# Designing a minibinder against DEKNAAC103706

The target is DEKNAAC103706, from Saccharomycetales.

Target sequence: MSRWYAKTNNPDYKIFLTTEKLKGEEMIEFAKSPEAGDVVYFGGTTRNSFRDKEVVSLSYEAHKGMALKTLVSLADQCMAKFNTATDRKIHKIAIAHRLGRVPTMEESVIIAISTSHREEGWQSSSWLLDRIKERAEIWKQEEYSDGSESWKENEGSNVPK

Starting binder: MKIEEFIEMIKEVIGEIDLTEEDRKRFILGLVKLDDDMVRYLVFDQDGKLLNKEPFKFDRKKLTKAYTEEELREYIREAILFVLDELR

Predicted starting complex, target first:
């Protein structure tokens, strides 16, 4: 299995983790809605530099079960923040995060949100992205061209008592 | 807070969780410091076999920025219990 969907019955959500390359068009097309006037897209891509070192790749690990639960919770909070019972500003939310190695220029995360008007689209997308980065159980490691890493040892060979 | 204080908070939260007698017999909870920012949460059976092959990590910088201390303790409690529930 290479794609893990969030457990949700909400037809306005498309939320998943995958080891495969992300496809922006898939997310944008899902987000389209007859009541929306825009789709706001964010693609987080691997840059080739960090603190004067050339970055070769990023690798992402997740606790898939909890990360997917967290992503749904953040989508719910986003909907609640911008929508009211009589004024629905956000229509659909798509979130995809790639796991494993993500080469330079490829996407680690895609968000697509449809909204009635662009102002709430910019605001909700920015809010949601920031919360995902702060709270999702997804962890990254950078590999630099000089062979150094922002490393952590985790092979489980050291069992605490 | 520093990584050592963060680890102590996690230990305090674990000690406050009212695990069933069955869970206490099935699961041994472990914490491994990976660096000054990251703590790995591991669950073993009584024979020392690692049960949560998908590691859960507590990122000190990320979490202390995202949450107040009270919220952080609740997050830790929720994460500990979520992983155990998956292993049942």
């Amino acid at each position: 299995m290479s794609r893990w969907y969030a457990k949700t019955n909400n037809p306005d959500y498309k939320i998943f983790l995958t080891t495969e390359k992300l496809k922006g068009e898939e997310m944008i097309e899902f987000a389209k809605s007859p009541e929306a006037g825009d789709v706001v897209y964010f693609g987080g891509t691997t840059r080739n530099s960090f603190r004067d070192k050339e970055v070769v790749s990023l690798s992402y690990e997740a606790h898939k079960g909890m990360a997917l639960k967290t992503l749904v919770s953040l989508a719910d909070q986003c909907m609640a923040k911008f929508n009211t019972a009589t004024d629905r500003k956000i229509h659909k939310i798509a979130i995809a995060h790639r796991l494993g190695r993500v080469p330079t220029m490829e996407e680690s995360v895609i968000i697509a949100i449809s909204t009635s008007h662009r102002e709430e689209g910019w605001q909700s997308s920015s809010w949601l992205l920031d919360r995902i980065k702060e709270r999702a159980e997804i962890w990254k490691q950078e590999e630099y061209s000089d062979g150094s890493e922002s490393w952590k040892e985790n092979e489980g060979s050291n069992v605490p008592k | 807070m520093k990584i050592e204080e963060f680890i102590e908070m996690i230990k305090e939260v674990i000690g406050e969780i009212d695990l069933t007698e069955e869970d206490r017999k099935r699961f041994i909870l472990g914490l491994v410091k990976l660096d000054d920012d990251m703590v790995r949460y591991l669950v073993f059976d009584q024979d020392g076999k690692l049960l949560n092959k998908e590691p859960f990590k507590f990122d000190r910088k990320k979490l202390t920025k995202a949450y107040t201390e009270e919220e952080l303790r609740e997050y830790i409690r929720e994460a500990i219990l979520f992983v155990l529930d998956e292993l049942r």

Every structure here is a model, and every outcome is a prediction drawn from a modelled interface rather than a measurement.

## The binder's strands and the target face opposite

Q: What does L34H + P55F do to the starting design?

A: Predicted affinity is about the same, so the starting design stays. In the binder's first strand, His34 gives up leucine's packing against target Asn154. Binder loop residue 55 only grazes the target as either proline or phenylalanine, while binder Val83 picks up target His63. The Asn154 contact appears dispensable.

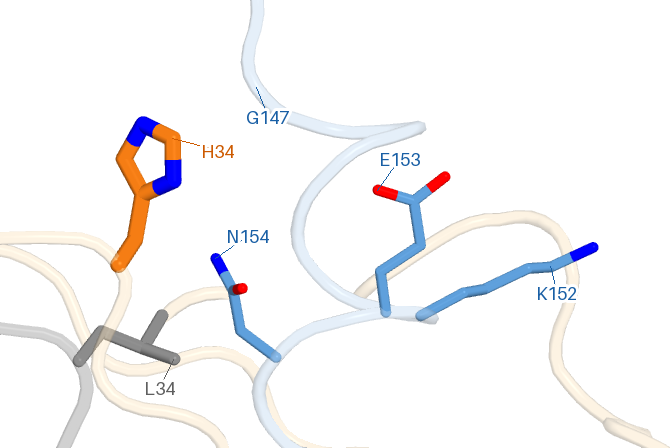
L34H near target Lys152, Glu153 and Asn154, with the old side chain gray, the new one orange and target residues blue. The close-ups each come from a single predicted structure, whose polar contacts are dashed; the text follows the consensus of the predictions, so the two can differ.

Q: How does Y67A + E86S compare with the starting design?

A: Predicted affinity is much lower, and the variant is dropped. Binder loop residue Tyr67 normally rests against target Arg135, and Glu86, in the binder's fourth helix, hydrogen-bonds to target His63. Both replacements are shorter and may fail to reach these partners, but the model cannot place the variant reliably, so neither change can be singled out.

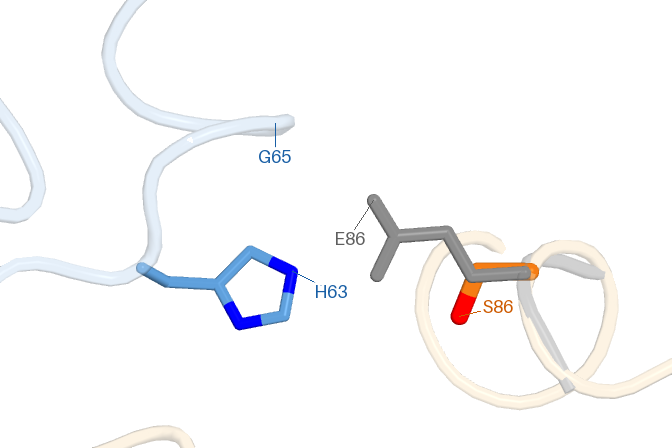
E86S beside target His63 and Gly65, with the variant laid onto the earlier pose.

Q: What follows from K62F + F82I?

A: The variant comes out far behind in the prediction and is set aside. Lys62, in the binder's third helix, hydrogen-bonds to the backbone of target Lys133, Ala136 and Ile138, which a phenylalanine side chain cannot do. Binder Phe82 covers target His63, Gly65, Met66 and Lys69 with a broad ring that isoleucine lacks. Either loss could matter, and no dependable pose emerges.

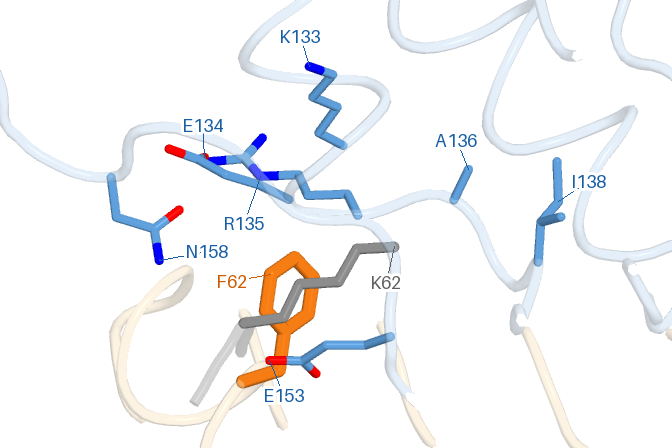
K62F beside target Lys133, Glu134, Arg135, Ala136 and Ile138.

Q: How does D35V + E54F fare?

A: It is expected to reduce affinity sharply and is not kept. Binder Asp35, in the first strand, only brushes target Lys152. Binder loop residue Glu54 does much more, lying against target Ala62 and His63 and holding Lys64 through a salt bridge and a backbone hydrogen bond. Phenylalanine can form neither bond, making it the likelier cause, though the variant's placement is too uncertain to check.

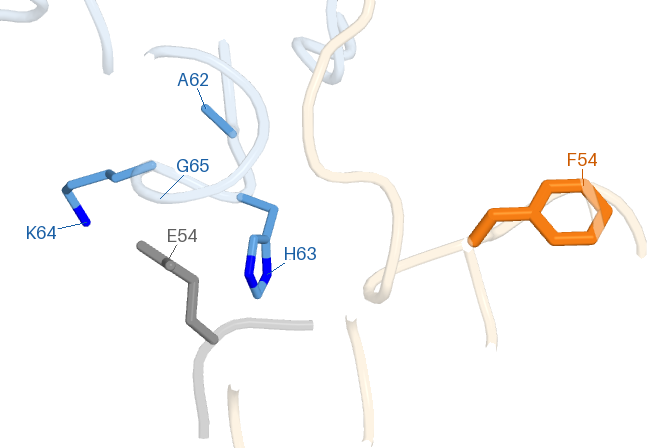
E54F beside target Ala62, His63 and Lys64, with the variant laid onto the earlier pose.

Q: What is the effect of K57Q + E86F?

A: Predicted affinity falls steeply, and the starting design remains. In the binder's third strand, Gln57 still packs against target Trp139 and adds a backbone hydrogen bond to it, but loses lysine's salt bridge to target Glu61. Binder Phe86 loses the hydrogen bond to target His63 and finds no lasting contact. The new bond apparently does not make up for the polar interactions removed.

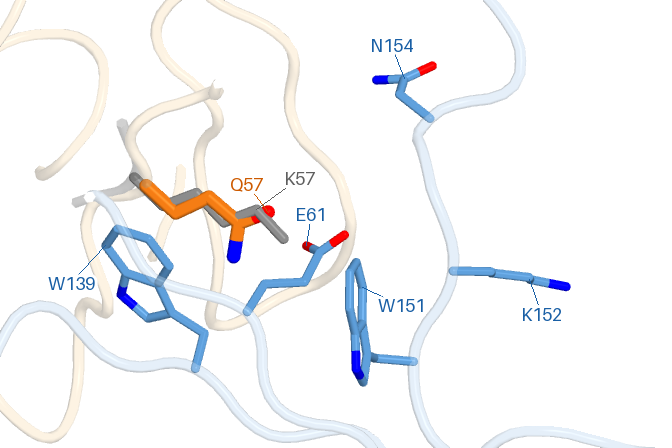
K57Q near target Glu61, Trp139 and Trp151.

Q: Where does R40T + A79S leave the design?

A: It scores about level with the starting design, which is retained. Arg40, in the binder's second strand, only skims target Glu155, so threonine has little to lose. In the binder's fourth helix, the more polar Ser79 sits more loosely on target Met66 than alanine does. The pose shifts and binder Met38 leaves target Trp139, suggesting some give in these contacts.

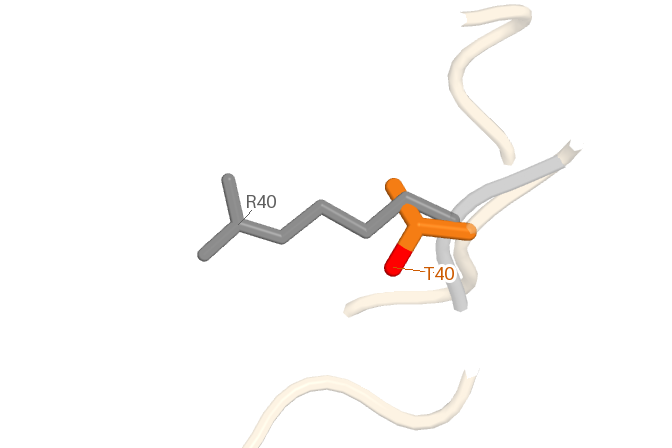
R40T with the old binder laid onto the new pose and no target residue near enough to draw.

Q: What happens with L34Y + K62E?

A: Predicted affinity is far lower, so neither change is adopted. Binder Tyr34 puts a bulky ring where leucine meets target Asn154. Binder Glu62 replaces a hydrogen-bond donor with a negative charge, probably a poor match for the backbone carbonyls of target Lys133, Ala136 and Ile138. With no trustworthy pose, that explanation remains an inference.

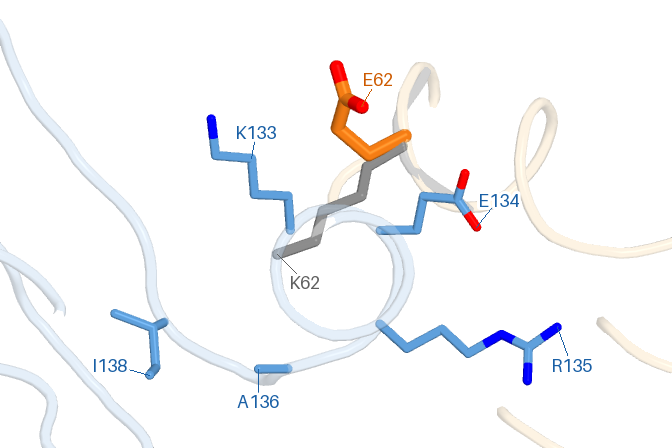
K62E beside target Lys133, Ala136 and Ile138, with the variant laid onto the earlier pose.

Q: How does L34I + K57Y compare?

A: Predicted affinity rises, and this becomes the best design so far, carrying both changes forward. Binder Tyr57 trades the salt bridge with target Glu61 for a hydrogen bond and still packs against target Trp139, which binder Phe56 now also reaches. Tyrosine plausibly suits the spot by offering a hydroxyl to the acid and a ring to the tryptophan. Binder Ile34 loses target Asn154 and has no steady partner, so Tyr57 looks the likelier contributor, although it is not tested alone.

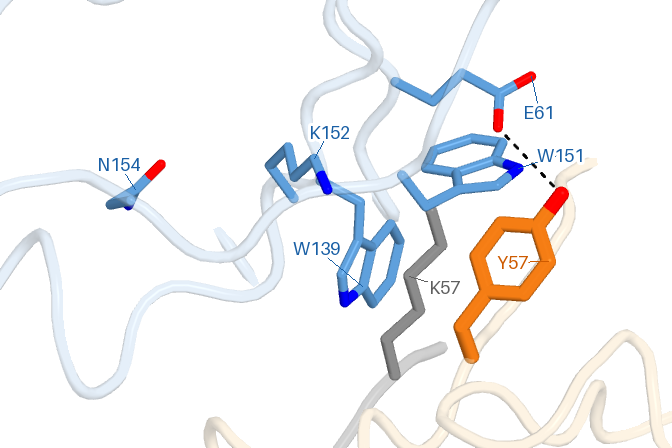
K57Y near target Glu61, Trp139 and Trp151.

## The binder's helices and loops

Q: What does Y67D + E86V do to the best design so far?

A: The variant scores far below it and is discarded. Binder Asp67 swaps tyrosine's packing on target Arg135 for a salt bridge, while binder Val86 cannot hydrogen-bond to target His63 and scarcely reaches it. Binder Phe82 and Val83 gain packing on that histidine. The added contacts seem unable to replace the lost ring, the lost hydrogen bond, or both.

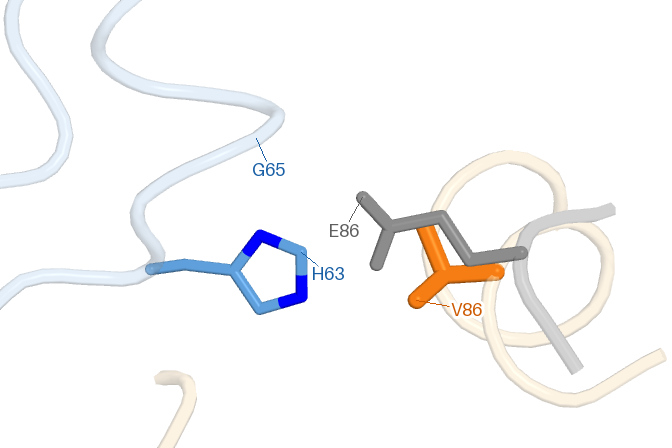
E86V beside target His63 and Gly65.

Q: How does P55Y + K61H turn out?

A: It is expected to reduce affinity and is not carried forward. Binder Tyr55 packs against target Glu155, and binder Phe82 gains target His63. In the binder's third helix, His61 loses only lysine's faint touch on target Glu153. These contacts do not explain the decline, although losing a positive charge near an acid, or proline's hold on the loop, might contribute.

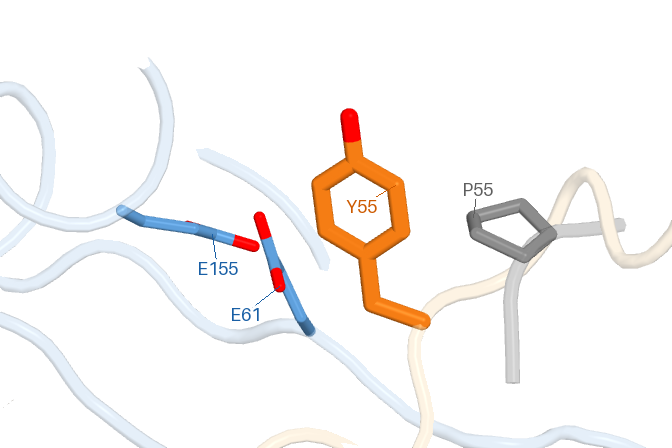
P55Y near target Glu61 and Glu155.

Q: What comes of F82L + V83A in the binder's fourth helix?

A: Predicted affinity drops a long way, leaving the best design so far in place. Binder Phe82 lies over target Gly65, Met66 and Lys69, whereas Val83 hardly meets target His63. Glycine leaves room for a flat ring to approach the target helix closely, and leucine may fill that space poorly. No reliable pose is found, and a role for Ala83 cannot be excluded.

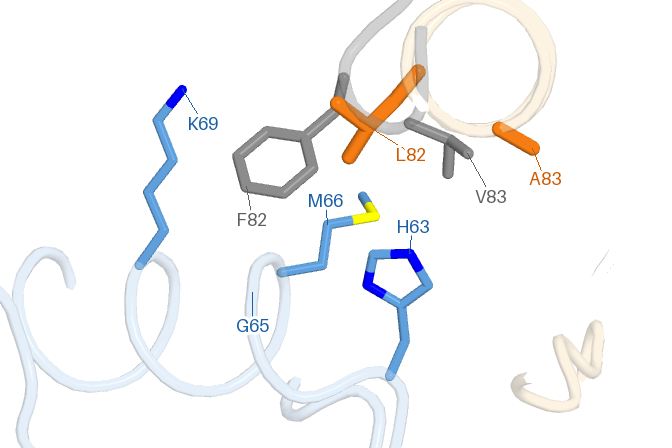
F82L + V83A beside target His63, Gly65, Met66 and Lys69.

Q: What is the result of K62E + E78M?

A: The variant comes out well behind in the prediction and is dropped. Binder Glu62 still touches target Glu134 but loses lysine's hydrogen bonds to the backbone of target Ala136 and Ile138. The pose moves, with Met78 of the binder's fourth helix packing on target Met66 and binder Phe82 gaining target His63. That extra packing does not appear to compensate for the charge reversal.

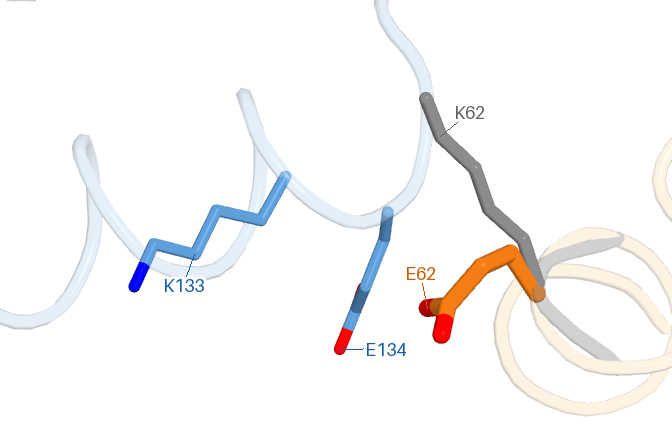
K62E near target Lys133 and Glu134, with the old binder laid onto the new pose.

## The interface around target Trp151, Lys64 and Glu61

Q: How does V32K + D35N, in the binder's first strand, fare?

A: It is expected to enhance affinity, and both changes join the best design so far. Binder Lys32 just reaches target Asn154, where valine has no steady contact, and binder residue 35 grazes target Trp151 before and after. The clearest difference is next door, where binder Ile34 now packs on Trp151. The direct contacts explain little, but a more positive strand may suit a target segment containing Glu153 and Glu155.

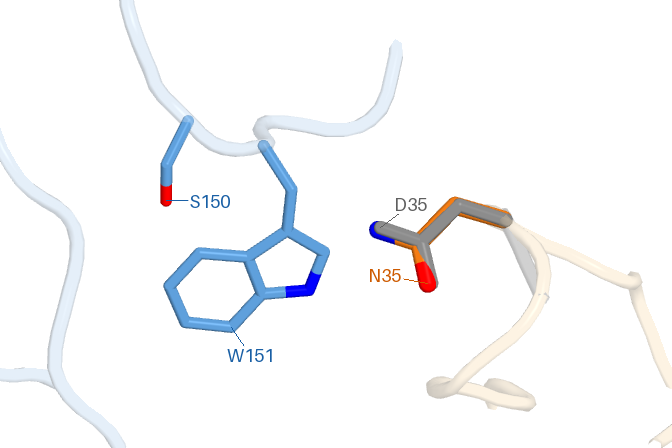
D35N near target Ser150 and Trp151, with the old binder laid onto the new pose.

Q: What does E54P + K62Q do?

A: Predicted affinity is much lower, and the variant is set aside. Binder Pro54 loses both the salt bridge and the hydrogen bond to target Lys64, and only skims target Glu61 and Ala62. Binder Gln62 hydrogen-bonds to the backbone of target Lys133, Glu134 and Ala136, but misses Ile138 and carries no charge. Binder Phe82 also slips off target Lys69. Either change, or both, could account for the fall.

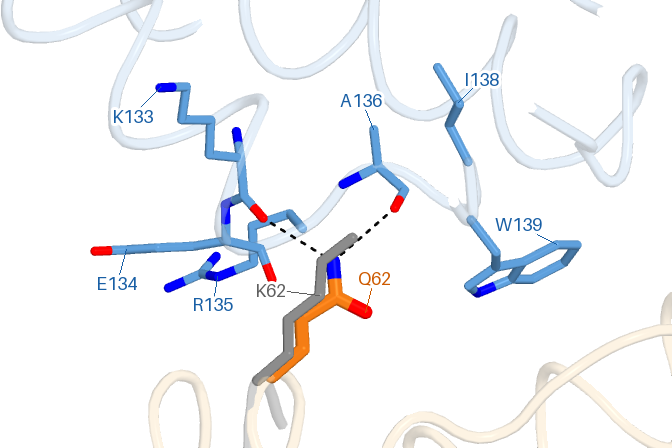
K62Q beside target Lys133, Glu134, Ala136 and Ile138.

Q: How does I34V + E54D compare with the best design so far?

A: Predicted affinity is essentially unchanged, so the variant is not adopted. Though shorter than glutamate, binder Asp54 keeps the packing on target His63 and both bonds to target Lys64, suggesting that the acidic group matters more than its reach. Binder Val34 packs on target Glu153 instead of Trp151, and binder Pro55 and Val83 gain target Glu61 and His63, respectively.

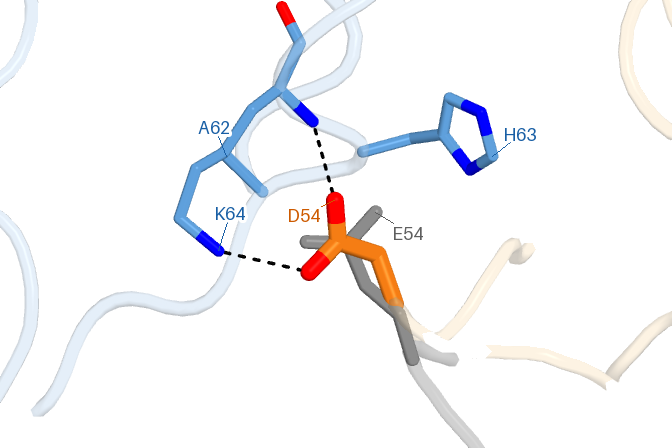
E54D beside target Ala62, His63 and Lys64.

Q: What is the effect of L31I + I34L?

A: The two designs come out about even in the prediction, and the best design so far stays. Binder residue 31, in the first strand, has no lasting target contact as either isomer. Binder Leu34 exchanges target Trp151 for Glu153, as valine does, so packing on Trp151 from this position seems optional.

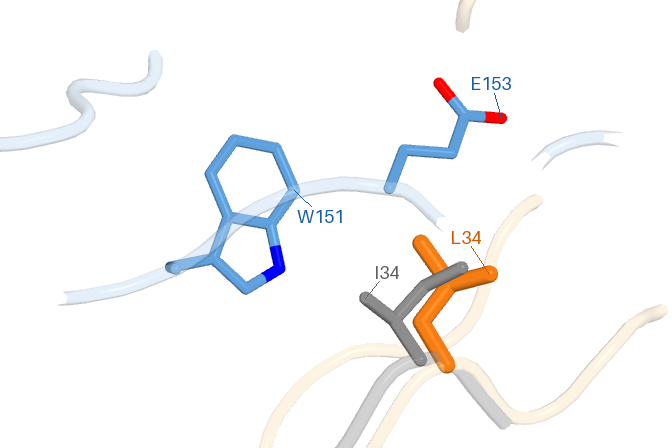
I34L near target Trp151 and Glu153.

Q: What happens with I34N + N35T?

A: Predicted affinity again holds roughly steady, and the variant is not kept. The pose shifts, and polar Asn34 of the binder leaves target Trp151 for a glancing contact with Glu155. Binder Thr35 brushes Trp151 much as asparagine does. Even hydrophobic character appears unnecessary at position 34.

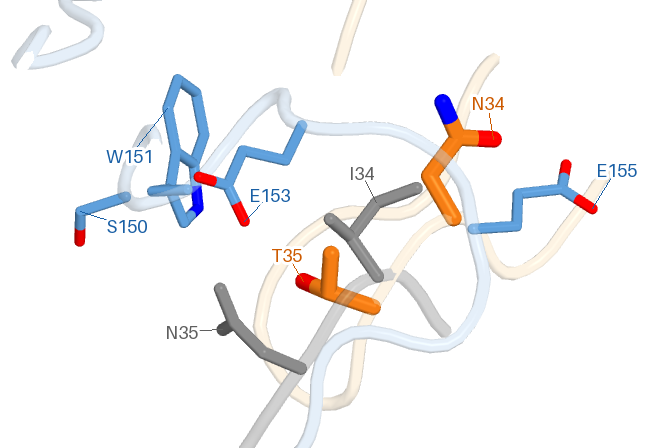
I34N + N35T near target Ser150, Trp151, Glu153 and Glu155.

Q: How does L31F + Y57E turn out?

A: The variant scores far below the best design so far and is discarded. Binder Phe31 gains packing on target Pro160. Binder Glu57 keeps target Trp139 but loses tyrosine's packing on Trp151 and replaces its hydrogen bond to target Glu61 with a close approach of like charges. Binder Phe56 also loses Trp139. Repulsion and reduced aromatic packing are the probable causes, though Phe31 is not cleared.

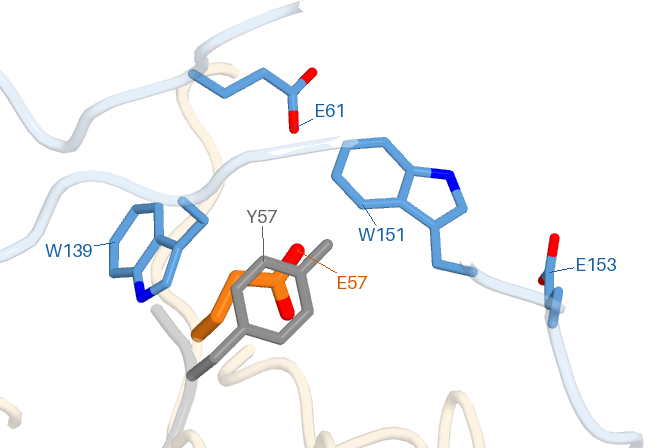
Y57E near target Glu61, Trp139 and Trp151.

## The whole interface

The overall best design carries V32K + L34I + D35N + K57Y. Its predicted affinity is much higher than that of the starting design, and its interface is modelled with confidence.

Final binder: MKIEEFIEMIKEVIGEIDLTEEDRKRFILGLKKINDDMVRYLVFDQDGKLLNKEPFYFDRKKLTKAYTEEELREYIREAILFVLDELR

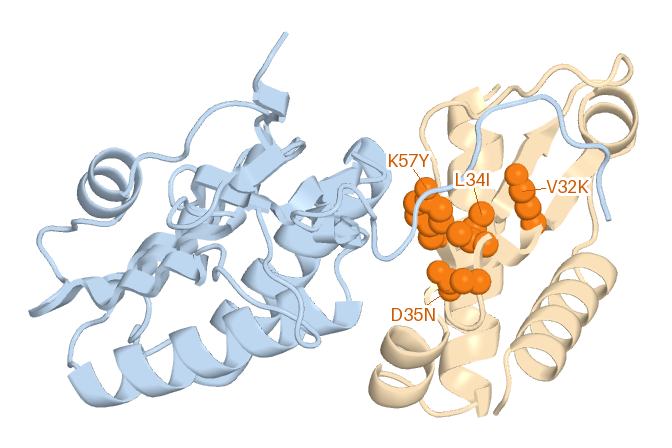
The final complex, with the target pale blue, the binder pale orange and side chains that differ from the start as orange spheres.

Because changes always come in pairs, the preferences at single positions are inferred. The predictions favor an acid at binder position 54, either glutamate or aspartate, to hold target Lys64. They favor lysine at 62, donating hydrogen bonds to the backbone of target Ala136 and Ile138, and glutamate at 86, bonding to target His63. At 57 they favor tyrosine, which serves target Glu61, Trp139 and Trp151 at once.

Aromatic residues supply much of the remaining packing. The predictions favor keeping binder Phe82 over target His63, Gly65, Met66 and Lys69, and binder Tyr67 against target Arg135. Binder Phe56 and Tyr75 both meet target Met66 and Glu137 and look central, though neither is varied. In the binder's first strand, Lys32 with Asn35 is favored, while position 34 accepts several small or medium side chains, polar or not.

The predictions disfavor an acid at binder position 57 or 62, a nonpolar residue at 54, replacing Lys62 or Glu86, and trading the rings at 67 and 82 for smaller side chains. In these variants, extra packing elsewhere does not make up for losing the polar bonds at those positions.